Designing a minibinder against NUDT14

How can a small helical protein grip a surface that mixes greasy side chains with charges and loop backbone? This site on NUDT14, a uridine diphosphate glucose pyrophosphatase, offers aromatic, methionine and proline residues to cover, alongside acids and backbone groups that need polar partners if they give up water. Our binder has 81 residues, and each step mutates the best design so far. All structures and binding effects here are computed predictions, not experimental findings.

Target sequence: MVFVFYFVFQNGTKKFWDFMRTHDSVSILIFNSSRQCFVVVKQFRPAVYMCEMERHHPQDFQSKDQDSWCPLLDPLPATVGVTYELCAGIVDKPELSLEEIACKEILEECGYDVPITNLKRITSYRSGVGVTGSQQTLFYAEVTDQMKTGEGGGQPEEGELIEVIEIPLQDSMKFAFDEHFPKTMVVIFSFMWFQSNVALGMQEK

Starting binder: GRFDRLRRRLEELLASPEMRRARARMSDDERRQLRQFVRYQYVLFDAYDAGAFRSPRAREYAYAVLRFMLRYILTLIAKHQ

1. Binding with Arg32 to Asn and Phe53 to Gln is predicted to worsen. The binder's Arg32, in helix 3, rests against target Leu161, which the shorter Asn may not reach. Binder Phe53 sits in a loop without a lasting target contact. The variant has no reliable pose, so its new contacts are unknown.

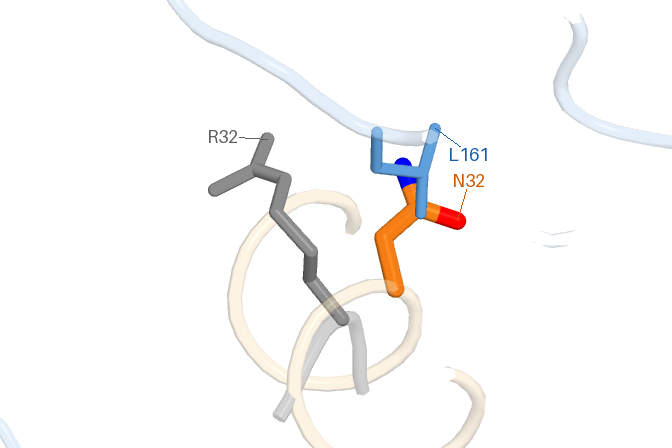
Arg32 to Asn, overlaid on the earlier pose near target Leu161, with the old side chain gray, the new one orange and the target blue. Only one of the repeated predictions is pictured each time, with dashes for its possible hydrogen bonds; the text follows the consensus of the predictions, so the two can differ.

2. Phe68 to Leu with Leu70 to Val probably impairs modelled binding. In binder helix 4, Phe68 lies against a hydrophobic cluster of target Tyr49, Met50, Met53, Phe61 and Leu72, while Leu70 meets target Trp69. Both replacements are smaller and could leave gaps, though no dependable pose emerges to confirm that.

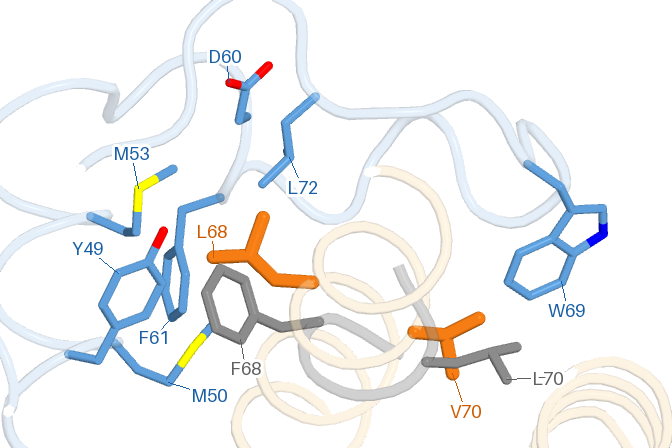
Phe68 to Leu and Leu70 to Val, with target Tyr49, Met50, Met53, Phe61, Trp69 and Leu72.

3. Arg5 to His and Met69 to Leu: predicted binding deteriorates versus the best design so far. Binder Arg5, in helix 1, forms a salt bridge with target Asp67, which a shorter, mostly neutral His would struggle to keep. Binder Met69, in helix 4, touches target Met50. The variant's placement is uncertain, and either change could be responsible.

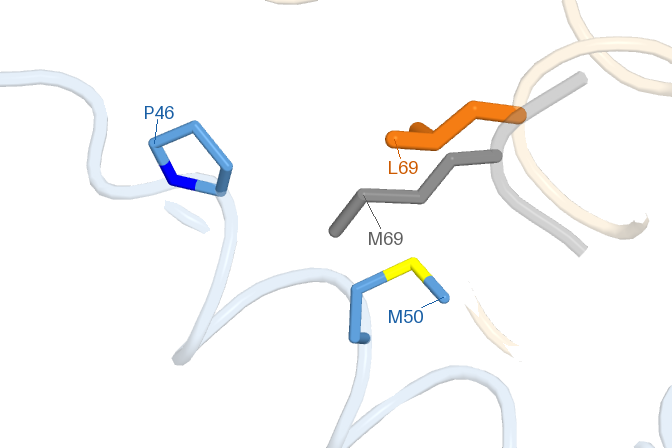
Met69 to Leu, with target Pro46 and Met50.

4. Binding with Arg9 to Leu and Ala52 to Asp is expected to weaken. Binder Arg9, in helix 1, leans on target Trp69, and Leu lacks its reach and the charge that can attract an aromatic face. Binder Ala52, in a loop, has no stable target partner. With no trustworthy pose, the cause stays open.

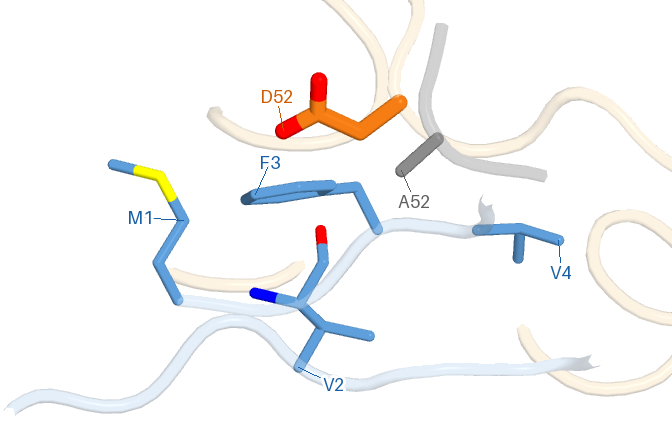
Ala52 to Asp, with target Met1, Val2, Phe3 and Val4.

5. Arg32 to Phe with Leu70 to Ile probably harms computed binding, and the binder finds no convincing position. A ring might seem to suit target Leu161, but it removes a flexible, charged side chain. Beside target Trp69, Ile branches close to the backbone, like Val in step 2, and may fit the binder's helix less well than Leu.

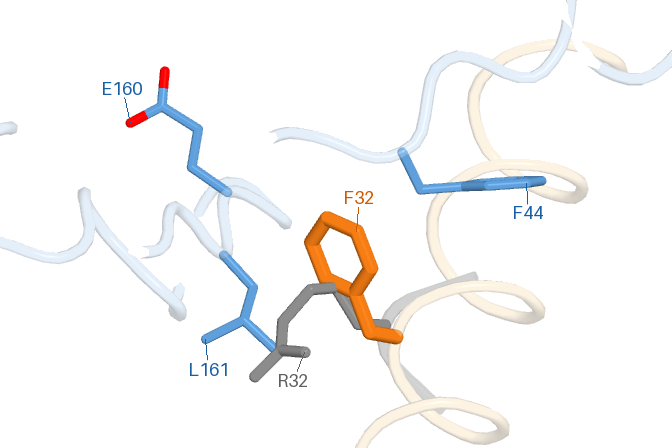
Arg32 to Phe, with target Phe44, Glu160 and Leu161.

6. Phe68 to Tyr and Tyr72 to His: predicted binding falls below that of the best design so far. Both mutations put polar atoms against hydrophobic surface: a hydroxyl in the cluster around target Met50, and a smaller ring where binder Tyr72, in helix 4, covers target Tyr49 and Leu72. Desolvating them may be costly, but the pose is too uncertain to tell.

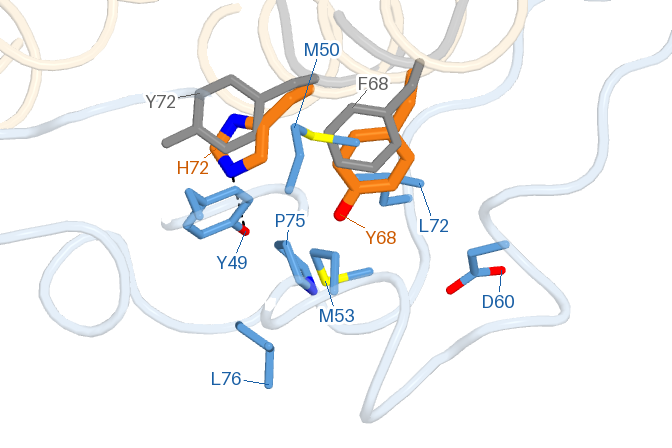
Phe68 to Tyr and Tyr72 to His, with target Tyr49, Met50, Met53 and Leu72.

7. Binding with Phe37 to Tyr and Tyr63 to Ser is predicted to suffer, with no clear pose. Binder Phe37, in helix 3, nestles against target Phe44, Pro46 and Tyr49, where a hydroxyl may be unwelcome. Binder Tyr63, in helix 4, hydrogen-bonds to the backbone of target Gln66, a distance Ser is unlikely to span.

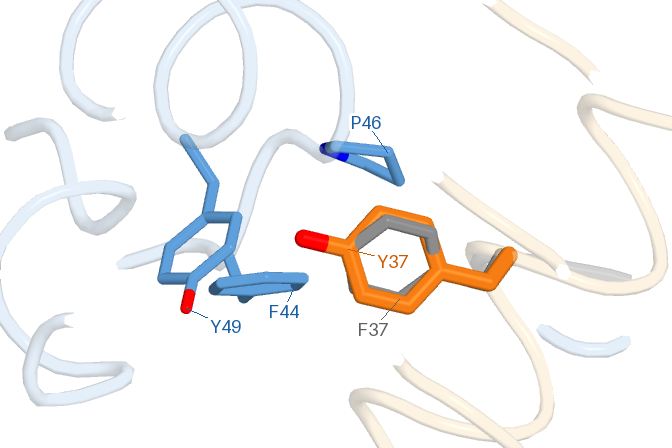
Phe37 to Tyr, overlaid on the earlier pose, with target Phe44, Pro46 and Tyr49.

8. Arg9 to Ser with Arg32 to Tyr probably impairs predicted binding. Ser offers target Trp69 little surface, and Tyr puts a rigid ring where Arg met target Leu161. The binder also loses positive charge at a site bearing several acids. These remain guesses, because the model cannot place the variant with confidence.

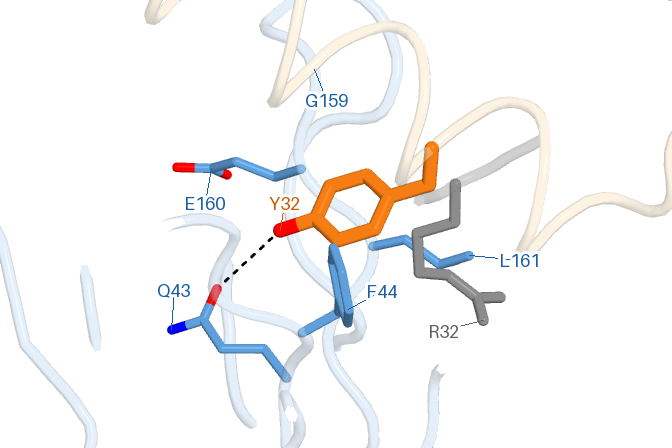
Arg32 to Tyr, with target Phe44, Gly159, Glu160 and Leu161.

9. Gln33 to Ala and Ala52 to Gln: predicted binding improves greatly over the best design so far, and both are carried forward. In helix 3, binder Ala33 keeps Gln's contact with target Phe44 but drops target Ala78, while binder Gln52 reaches target Met1. The pose shifts. Binder Arg32 now forms a salt bridge with target Glu163, and binder Asp29 and Arg35 meet target Thr79 and Gly159, respectively. Binder Arg39 loses its hydrogen bond to the target's Glu158 backbone, and binder Met69 leaves target Met50. The smaller residue 33 may let the helix seat better, but the two mutations' effects cannot be separated.

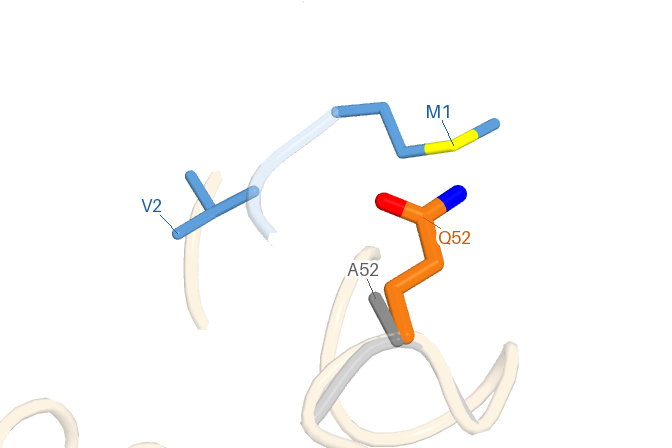
Ala52 to Gln, with the old binder overlaid on the new pose, near target Met1 and Val2.

10. Binding with Arg35 to Ser and Arg67 to His is predicted to hold, and neither is kept. In helix 3, binder Ser35 still touches target Leu161 and swaps packing against target Gly159 for a backbone hydrogen bond. In helix 4, binder Arg67 bonds to the backbone of target Asp65, Gln66 and Ser68 and lies against Gln66 and Trp69; His retains only the Ser68 bond. Binder Tyr63 also loses a hydrogen bond to target Trp69. These contacts may be dispensable, or Ser35 may compensate.

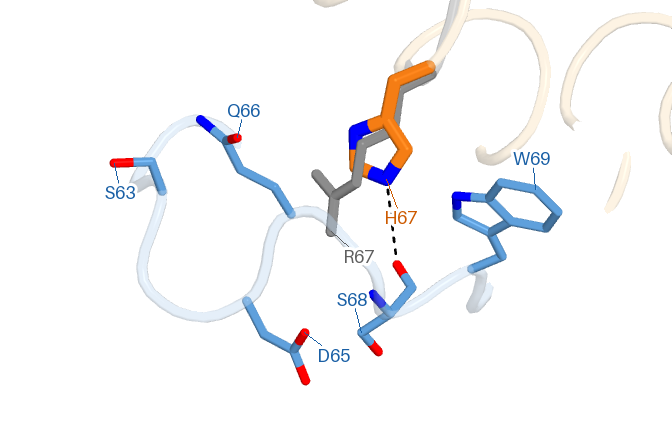
Arg67 to His, with target Asp65, Gln66, Ser68 and Trp69.

11. Arg32 to Asp with Ala78 to Pro probably impairs modelled binding severely, leaving no credible pose. Asp puts a negative charge where Arg paired with target Glu163. Binder Ala78 only grazes target Pro71, but proline lacks a backbone NH and could distort the end of helix 4. Either would plausibly do damage.

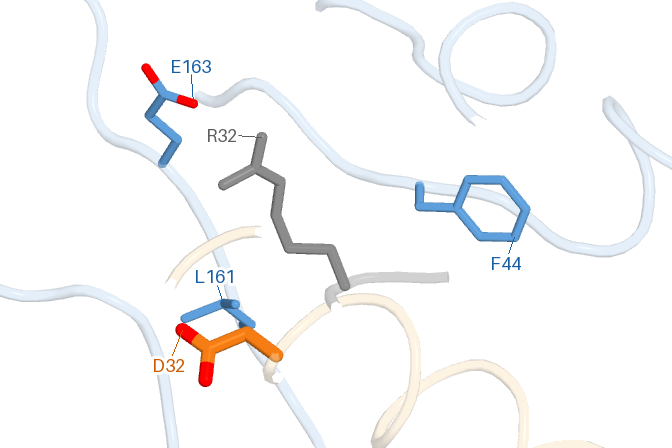
Arg32 to Asp, overlaid on the earlier pose, with target Phe44, Leu161 and Glu163.

12. Leu74 to Phe and Thr75 to Ile: predicted binding deteriorates sharply versus the best design so far. In helix 4, binder Leu74 fits against target Trp69, Cys70 and Pro71, where Phe may be too bulky. Binder Thr75 touches target Pro75 and hydrogen-bonds to the target's Leu72 backbone, and Ile has no hydroxyl to offer. No settled pose is available to distinguish these explanations.

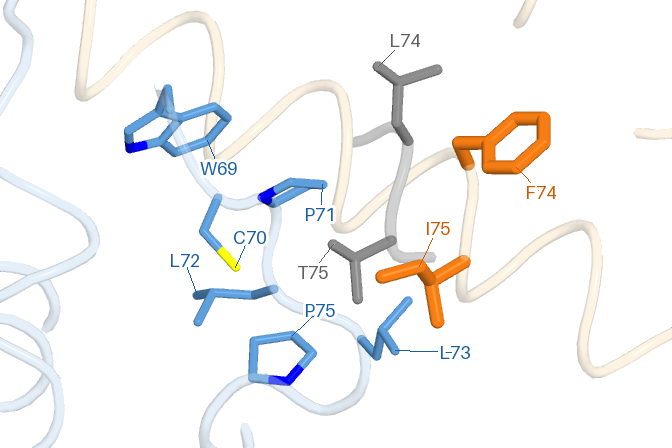
Leu74 to Phe and Thr75 to Ile, with target Trp69, Cys70, Pro71, Leu72 and Pro75.

13. Binding with Arg9 to Tyr and Arg57 to Glu is expected to stay about level, so neither is adopted. Binder Tyr9 still lies on target Trp69, suggesting that a broad, flat group may serve there without a charge. In helix 4, binder Glu57 gives up Arg's salt bridge with target Asp18. Binder Met69 regains target Met50, while binder Arg35 leaves target Gly159, so gains and losses may cancel.

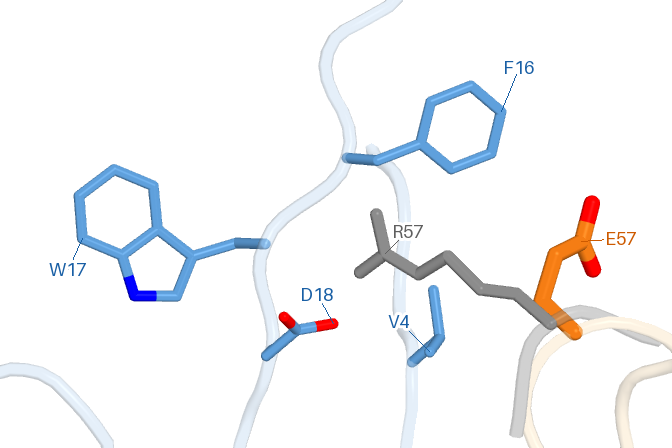
Arg57 to Glu, with target Val4, Phe16, Trp17 and Asp18.

14. Gln36 to Ala with Val43 to Glu probably improves computed binding, and both helix 3 mutations are carried forward. Binder Ala36 stays against target Phe44 and Pro46, though Gln's hydrogen bond to the Phe44 backbone goes. Binder Glu43 just brushes target Met1, where Val had no regular contact, and binder Arg67 loses its bond to the target's Asp65 backbone. The contacts do not explain the gain; Ala's small size and helix preference may contribute.

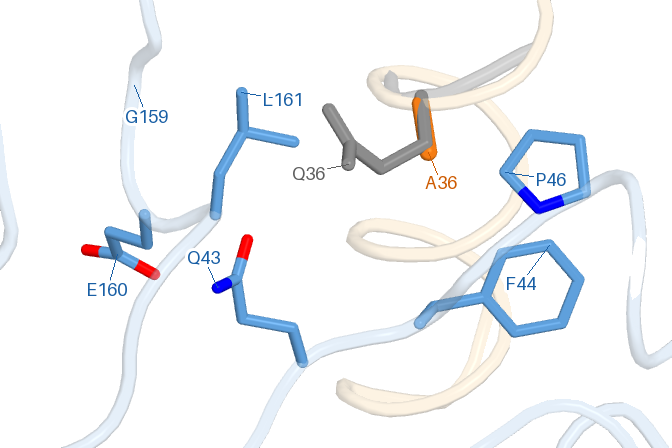
Gln36 to Ala, with target Phe44, Pro46, Gly159 and Leu161.

15. Gln52 to Leu and Tyr72 to Phe: predicted binding declines versus the best design so far. Binder Leu52 rests on target Val2, whereas Gln only skimmed Val2 and Phe3. Binder Phe72 keeps Tyr's contacts with target Tyr49 and Leu72. Nothing here accounts for the decline, although both mutations remove polar groups that may prefer to face water.

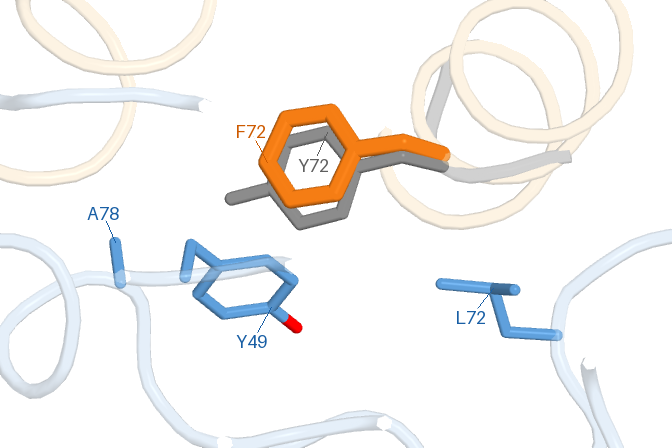
Tyr72 to Phe, with target Tyr49, Leu72 and Ala78.

The best design overall comes from step 14 and carries Gln33 to Ala, Gln36 to Ala, Val43 to Glu and Ala52 to Gln. It is predicted to bind far better than the start, with a confidently modelled interface.

Final binder: GRFDRLRRRLEELLASPEMRRARARMSDDERRALRAFVRYQYELFDAYDAGQFRSPRAREYAYAVLRFMLRYILTLIAKHQ

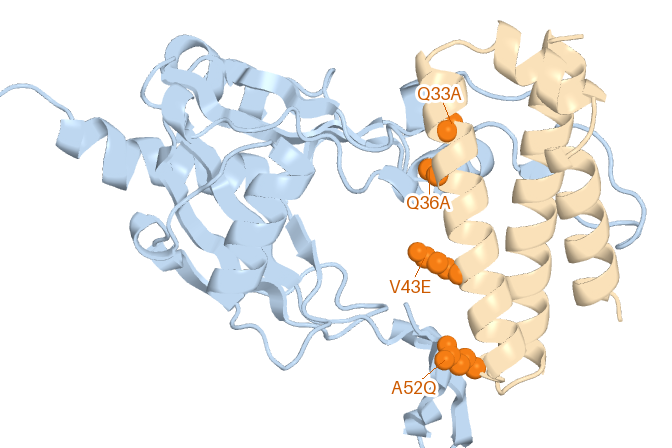
The final complex, with the target pale blue, the binder pale orange and side chains that differ from the start as orange spheres.

What does this target want? Because mutations came in pairs, each preference is an inference. The predictions favor a hydrophobic center, with binder Phe37, Phe68 and Tyr72 covering the surface around target Tyr49, and small binder residues at 33 and 36 against target Phe44. Target Trp69 is best surrounded by the binder's Leu6, Leu70 and Leu74, with Arg or perhaps Tyr at position 9.

Around that center, the predictions favor binder Arg5, Arg32 and Arg71 facing target Asp67, Glu163 and Asp60, respectively, and binder Arg71 and Thr75 bonding to the target's loop backbone. Binder positions 35, 57 and 67 appear more tolerant. The changes to avoid, on this computed evidence, are replacing the binder's Arg32, shrinking or adding polarity to its central aromatics, putting Val or Ile at 70, enlarging Leu74 while removing the Thr75 hydroxyl, and placing proline in helix 4.